Engineer: What surface does this minibinder cover on its target, a response regulator receiver protein from Dyadobacter?

The target sequence is: MKIFRLAIVENDEDERYFMSEAFKASGEFQILGEFGNGDQLTDWLHGRPAELPEIVLSDLNMPGKNGYDIIRELKVDYPGIAVIATSTSSVVSTREKCISAGAKDFIAKPDIFIAYEAFVKELYQLACRDLGA

The starting binder, 84 residues long, is: MDAFLKAFKEFFEYFYPLLKKYGIDLKEIREKFKFQFRKYKKNPKISVEDLLKEFMEFLIERAEEEKHRDELKRFFERFLKLLK

Backbone model:
């Protein structure tokens, strides 16, 4: 069973906590870092961590360096990292916009943020398809 | 923390469709849940049942019709008995 190296970017502290707990409980991901904004993620990457994430899961709408900025920047600076965008909006135009910007994939957040277990299973399936595991 | 998440997750599994049907705003539900969660983080000795009861009272107040508020009260009391 492949375990994916993951970094999480989510500006809401409580949602970030619930995501992280669900990822940990699954055993399918190794969380390398959890970040409240895009600047924290890029600062961490510039510090040359011992292992790079295979996947960056990023919220699209954040103050400062947002998910679209992360997608564009990592496409240039870290093309081996798959950025998977996430949002509470699942409309087709949002998905198309982030894919056009260079995201590897998109996944909609659950209606009830406390129920991230199904979200983690869906992300694992996407990762297996997208990264060939 | 497991007891808090378990109780509220079970609550939502039972009642989310009904809360939506009775017109209770999802944004208010999310914000009140975050408030209860922050209270628990500050003092993990707080009874999870008490936090859930406060949450339930908040929801009852948000139902627009008196008959819906009465039904929620009855359903929530039944749910609390099942947790024991």
């Amino acid at each position: 069973m492949k375990i994916f190296r993951l970094a999480i970017v989510e500006n809401d502290e409580d949602e970030r906590y619930f995501m992280s707990e669900a990822f940990k409980a699954s055993g399918e991901f190794q969380i390398l870092g959890e970040f409240g904004n895009g600047d924290q993620l890029t600062d961490w990457l510039h510090g040359r961590p011992a292992e790079l994430p295979e996947i960056v899961l990023s919220d699209l709408n954040m103050p400062g360096k947002n998910g679209y900025d992360i997608i564009r920047e990592l496409k240039v600076d870290y093309p081996g990292i798959a950025v998977i965008a996430t949002s509470t909006s699942s409309v087709v135009s949002t998905r198309e916009k982030c894919i056009s910007a260079g995201a590897k994939d998109f996944i909609a957040k659950p209606d009830i943020f406390i129920a991230y277990e199904a979200f983690v299973k869906e992300l694992y399936q996407l990762a297996c398809r997208d990264l060939g595991a | 923390m497991d007891a808090f998440l378990k109780a509220f997750k079970e609550f939502f599994e039972y009642f989310y469709p009904l809360l939506k049907k009775y017109g209770i705003d999802l944004k208010e539900i999310r914000e009140k849940f975050k408030f209860q969660f922050r209270k628990y983080k500050k003092n993990p000795k707080i009874s999870v049942e008490d936090l859930l009861k406060e949450f339930m009272e908040f929801l009852i107040e948000r139902a627009e019709e008196e008959k819906h508020r009465d039904e929620l009260k009855r359903f929530f009391e039944r749910f609390l008995k099942l947790l024991k």

Analyst: It covers a hydrophobic patch of target residues Tyr17, Phe18, Ile112, Phe113 and Ile114, bordered by the acidic Asp12, Glu13, Asp14, Glu15, Asp111 and Glu117. The binder's first two helices meet it with hydrophobic and basic side chains. All structures and binding effects here are computed predictions, not experimental measurements.

Engineer: Call the best design so far the reference. What does the replacement L26K do to the starting binder?

Analyst: Predicted binding is stronger, and this variant becomes the reference. Binder Leu26, in helix 2, has no stable contact with the target, whereas lysine forms a salt bridge with target Asp111. That charge pairing plausibly explains the gain, though other contacts also shift.

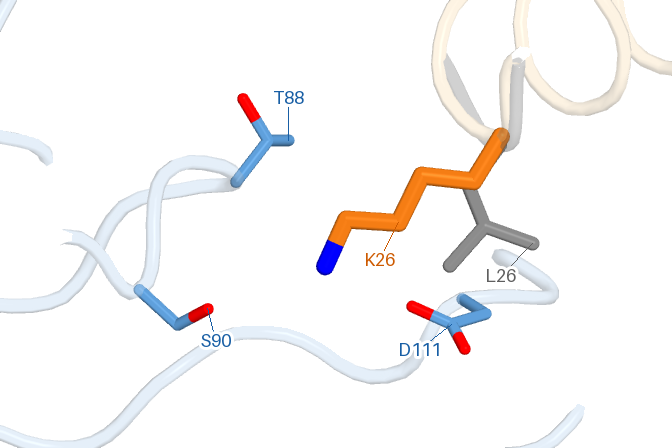
L26K near target Thr88, Ser90 and Asp111, with the old binder overlaid on the new pose, the old side chain gray, the new one orange and target residues blue. The close-ups each come from a single predicted structure, whose polar contacts are dashed; some don't hold up in repeat predictions, and the text doesn't count them.

Engineer: What about K9Y with K27R?

Analyst: The pair is predicted to bind better, and both are kept. In helix 1, binder Lys9 rests against target Ile114, while tyrosine's broad ring reaches Ala115 too. In helix 2, Lys27 has no lasting contact, and arginine just grazes target Thr88. The added packing may help, but neither replacement is tested alone.

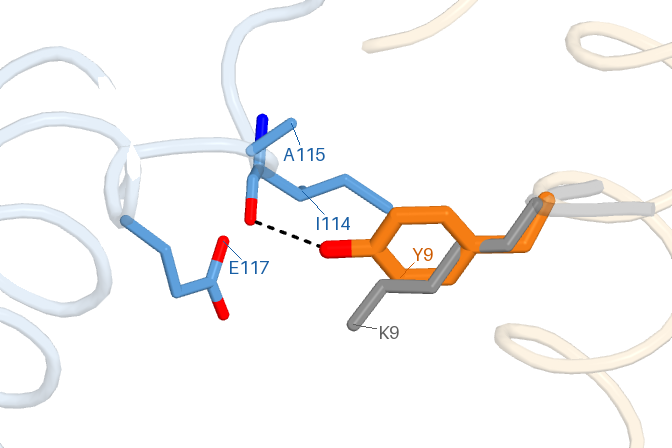
K9Y beside target Ile114, Ala115 and Glu117.

Engineer: How does E13K with R30F fare?

Analyst: Predicted binding is much weaker. Binder Glu13, in helix 1, has no regular partner, but Arg30, in helix 2, pairs with target Glu15, hydrogen-bonds to the Pro110 backbone and touches Thr88 and Phe113. Phenylalanine can make neither polar link, a likely cost, although the variant cannot be placed reliably.

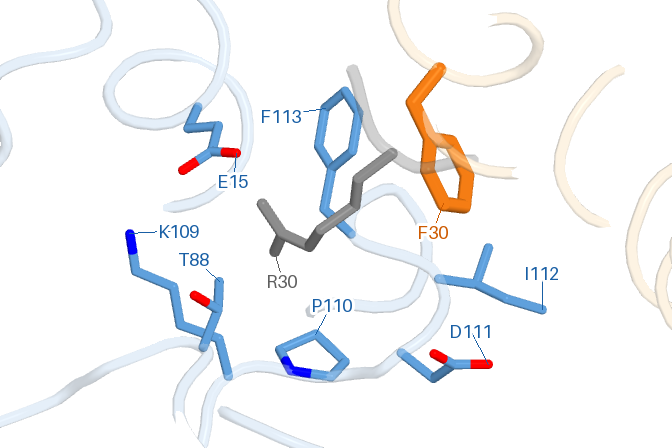
R30F among target Glu15, Thr88, Pro110 and Phe113.

Engineer: And L19I with R30F?

Analyst: This variant is also predicted to bind far worse. Binder Leu19, in helix 1, makes no consistent target contact, and the new binding geometry is uncertain. Suspicion falls on the shared loss of Arg30.

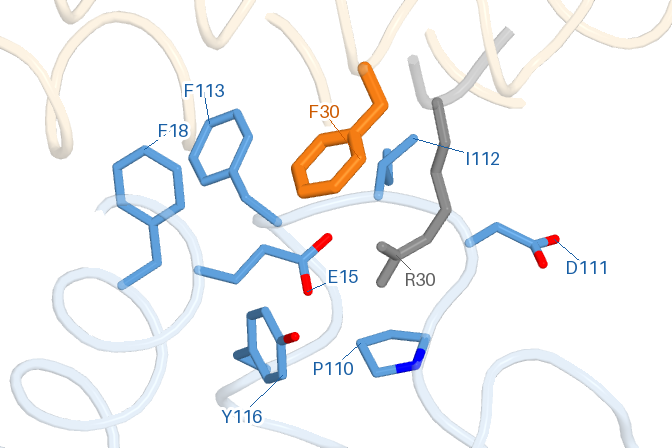
R30F with target Glu15, Phe18, Phe113 and Tyr116.

Engineer: Suppose R30F comes with F12E?

Analyst: Predicted binding is weaker, so the reference stands. The binder shifts, and Phe30 lies against target Glu15, Phe18, Asp111, Ile112, Phe113 and Tyr116 without arginine's polar links. In helix 1, Phe12's contact with target Ile112 gives way to hydrogen bonds from Glu12 to the backbone of Phe113 and Ile114, which may cushion the loss.

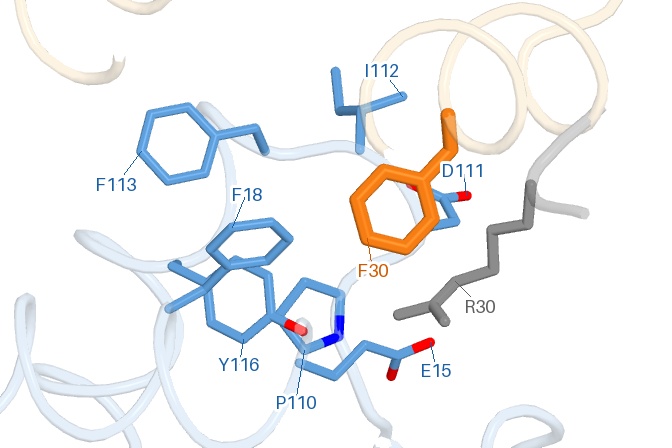
R30F near target Glu15, Phe18, Ile112 and Phe113.

Engineer: What happens with M1P and R30F?

Analyst: They are predicted to bind much worse. Binder Met1, at the chain's tip, has no settled target contact, and the variant finds no dependable placement. Removing Arg30 again seems the likelier cause.

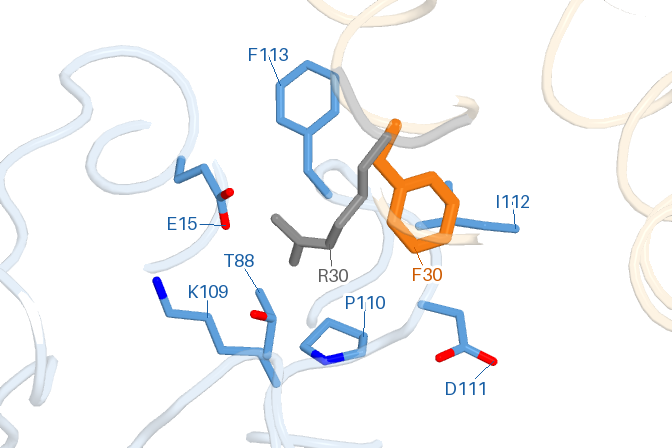
R30F overlaid on the earlier design's pose, near target Glu15, Pro110 and Phe113.

Engineer: How about R30K with K41N?

Analyst: Predicted binding is far weaker. Lysine keeps the charge at position 30 but lacks arginine's branched tip, which may be needed to engage target Glu15 and Pro110 together. Asparagine, further along helix 2, removes the charge that pairs Lys41 with target Asp14. Either could matter, and the new contacts are unresolved.

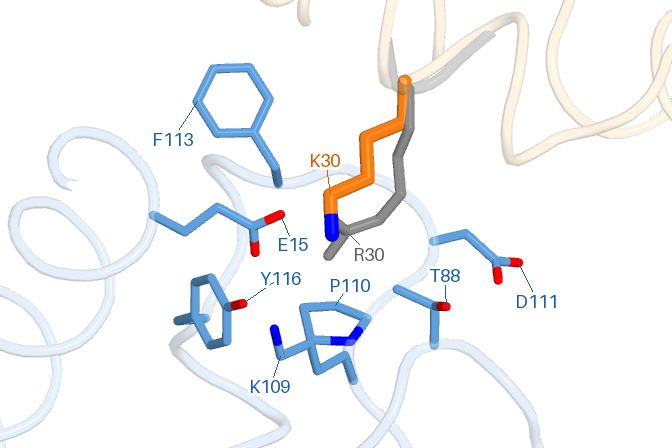
R30K superimposed on the earlier design's pose, beside target Glu15, Pro110 and Asp111.

Engineer: What do K26N and R27Q give?

Analyst: A variant predicted to bind much worse. Two positive charges leave helix 2, where Lys26 pairs with target Asp111 and Arg27 brushes Thr88. No trustworthy arrangement emerges, but the drop fits the earlier benefit of Lys26.

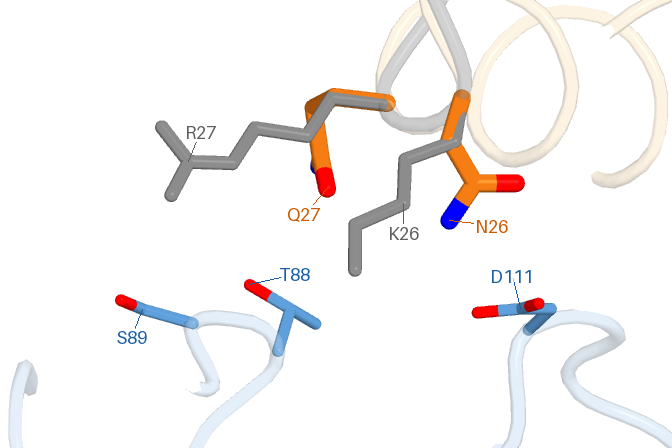
K26N and R27Q overlaid on the earlier design's pose, near target Thr88, Ser89 and Asp111.

Engineer: And K34R with R38G?

Analyst: Predicted binding is much weaker. In the reference's helix 2, Lys34 forms salt bridges with target Asp12 and Glu15, and Arg38 with Asp12 and Asp14. Glycine removes a charge and may loosen the helix, while the bulkier Arg34 may fit differently. The modelled complex is too uncertain to say more.

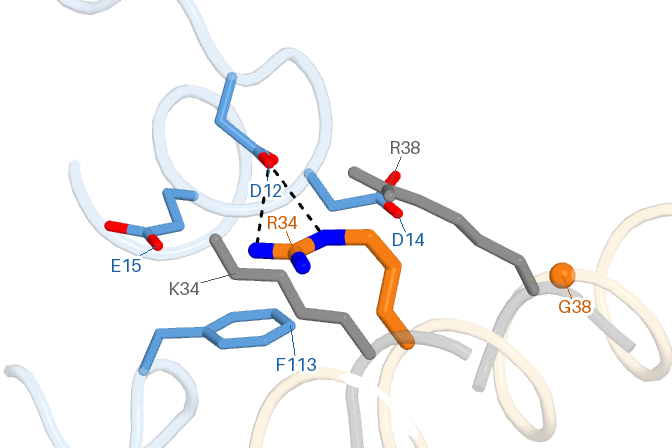
K34R and R38G with target Asp12, Asp14, Glu15 and Phe113.

Engineer: What comes of M1P together with F12E?

Analyst: This variant is predicted to bind better and becomes the reference. Binder Pro1 lightly touches target Tyr17, where methionine has no steady partner, and Glu12 contacts target Ile112 just as phenylalanine does. Elsewhere, binder Tyr9 gains target Phe113, and binder Phe33 trades Ile112 and Ile114 for Phe18. These rearrangements don't clearly explain the gain.

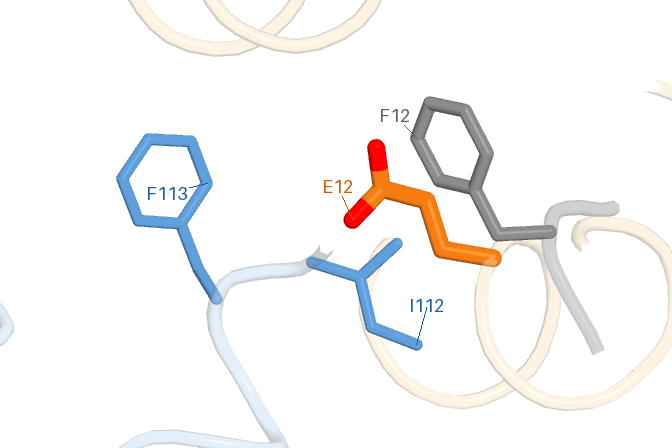
F12E beside target Ile112 and Phe113.

Engineer: From there, what about E12R with R30E?

Analyst: Predicted binding is far weaker. Both charges reverse: binder position 12 sits by target Ile112, and position 30 faces the acidic target Glu15. Glu30 would probably be repelled where arginine is attracted, though there is no reliable structure to show it.

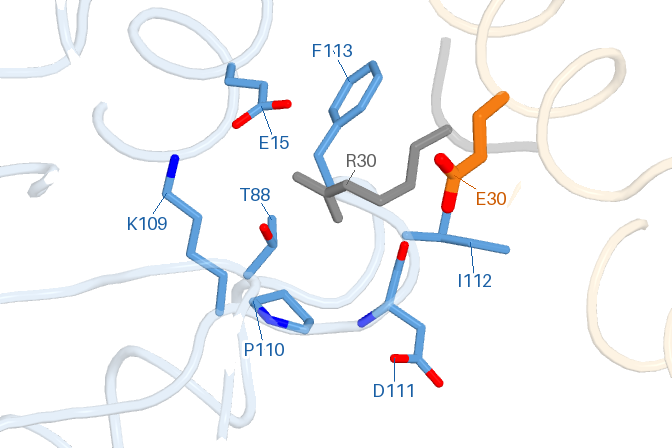
R30E among target Glu15, Pro110, Asp111 and Phe113.

Engineer: How do Y9E and K34L fare together?

Analyst: They are predicted to bind far worse. The binder loses the ring that covers target Phe113 and Ile114, plus the charge that pairs with Asp12 and Glu15. Both losses could contribute, and where the variant sits is unclear.

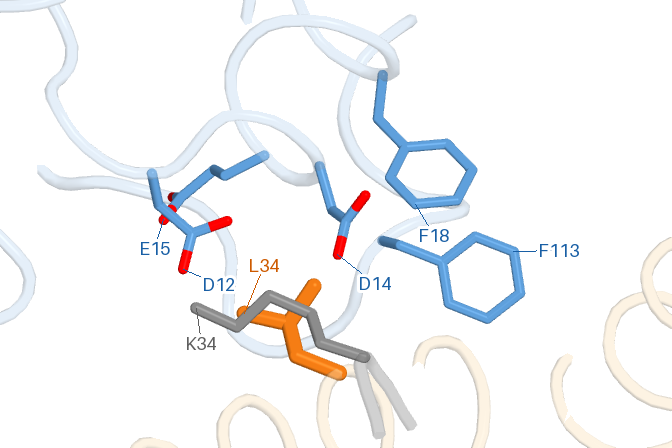
K34L near target Asp12, Glu15 and Phe113.

Engineer: And F37E with R38T?

Analyst: Much weaker binding is predicted. Binder Phe37, in helix 2, lies across target Asp14, Tyr17 and Phe18, while Arg38 pairs with Asp14. Swapping the ring for an acid and removing the neighbouring positive charge probably suits this aromatic, acidic spot poorly, but the new contacts cannot be assigned.

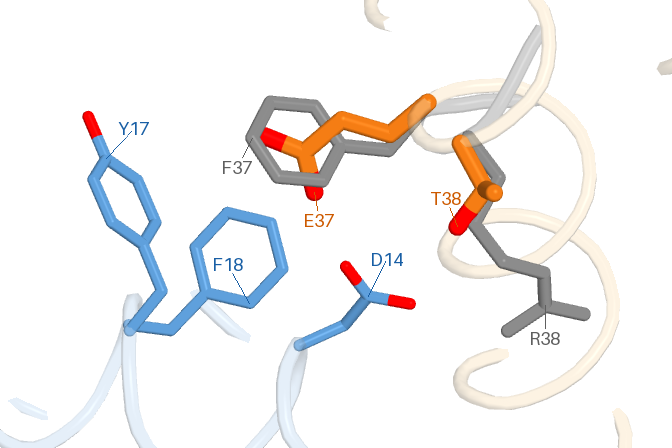
F37E and R38T superimposed on the earlier design's pose, with target Asp14, Tyr17 and Phe18.

Engineer: What about D2K with L59V?

Analyst: Predicted binding is stronger, and both carry forward. Neither binder position, in helices 1 and 3 respectively, holds a target contact before or after. Binder Glu12, however, gains contact with target Phe113 and a hydrogen bond to the Ile114 backbone. The benefit may be indirect, perhaps through helix positioning or a more positive charge near an acidic surface.

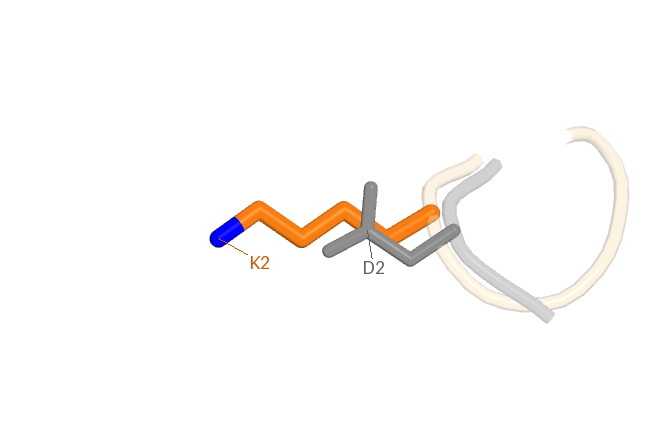
D2K, with no target residue close enough to draw.

Engineer: On that reference, what does R30F with E77K do?

Analyst: It is predicted to bind much worse. Binder Phe30 nestles against target residues including Phe18, Phe113 and Tyr116, but gives up arginine's bonds to Glu15 and Pro110. Binder Tyr16 also loses its hydrogen bond to target Asp111. Position 77, in helix 4, stays off the interface.

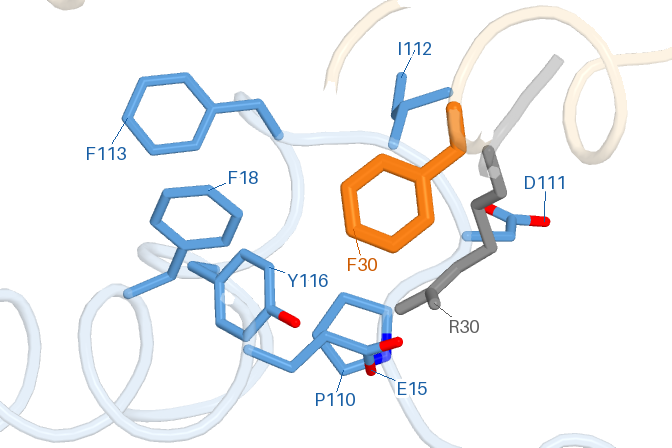
R30F beside target Glu15, Phe18, Asp111 and Tyr116.

Engineer: And R30F with K67G?

Analyst: Again, predicted binding is far weaker. Binder Phe30 makes the same exchange, and Tyr16 again loses target Asp111. Position 67 has no stable target contact either way, though glycine could weaken helix 4. Every variant containing R30F is predicted to bind worse, suggesting that ring packing cannot substitute for arginine's polar bonds.

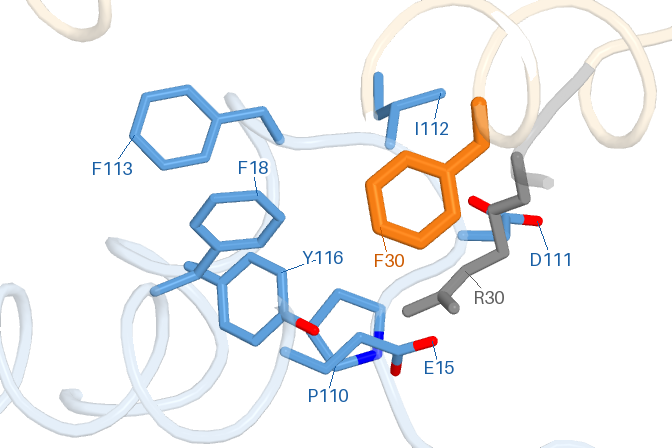
R30F surrounded by target Glu15, Pro110, Asp111 and Phe113.

Engineer: Which design comes out best overall?

Analyst: The one carrying M1P, D2K, K9Y, F12E, L26K, K27R and L59V. It is predicted to bind far better than the start, with a confidently modelled interface.

Its sequence is: PKAFLKAFYEFEEYFYPLLKKYGIDKREIREKFKFQFRKYKKNPKISVEDLLKEFMEFVIERAEEEKHRDELKRFFERFLKLLK

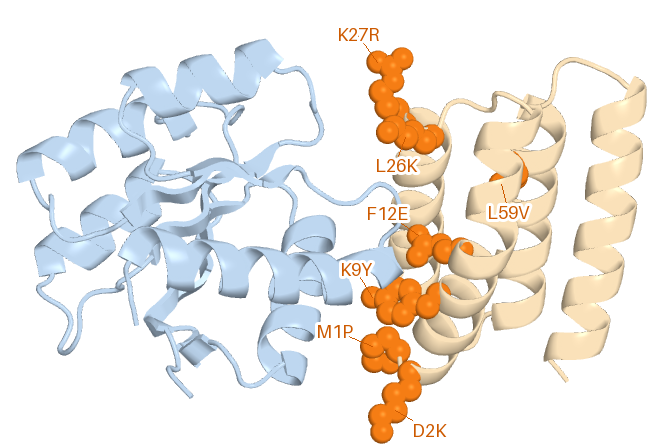
The whole final complex, with the target pale blue, the binder pale orange and side chains that differ from the start as orange spheres.

Engineer: So what does this target want from a binder?

Analyst: The predictions favor positive side chains along helix 2, each facing target acids: Lys26 at Asp111, Lys34 at Asp12 and Glu15, Arg38 at Asp14, and Lys41 at Glu13 and Asp14. Position 30 appears to want arginine, linking target Glu15 and the Pro110 backbone.

They also favor rings over the hydrophobic patch: binder Tyr9 on target Phe113 and Ile114, Phe33 on Phe18 and Phe113, and Phe37 on Tyr17 and Phe18. Binder Leu5 adds packing, while Tyr16 hydrogen-bonds to target Asp111. An acid can fit too, since binder Glu12 accepts hydrogen bonds from the backbone of target Phe113 and Ile114.

They argue against replacing Arg30, stripping positive charge from helix 2, or turning Tyr9 or Phe37 into acids. Only L26K is tested alone, so the other preferences are inferred from paired replacements and modelled contacts.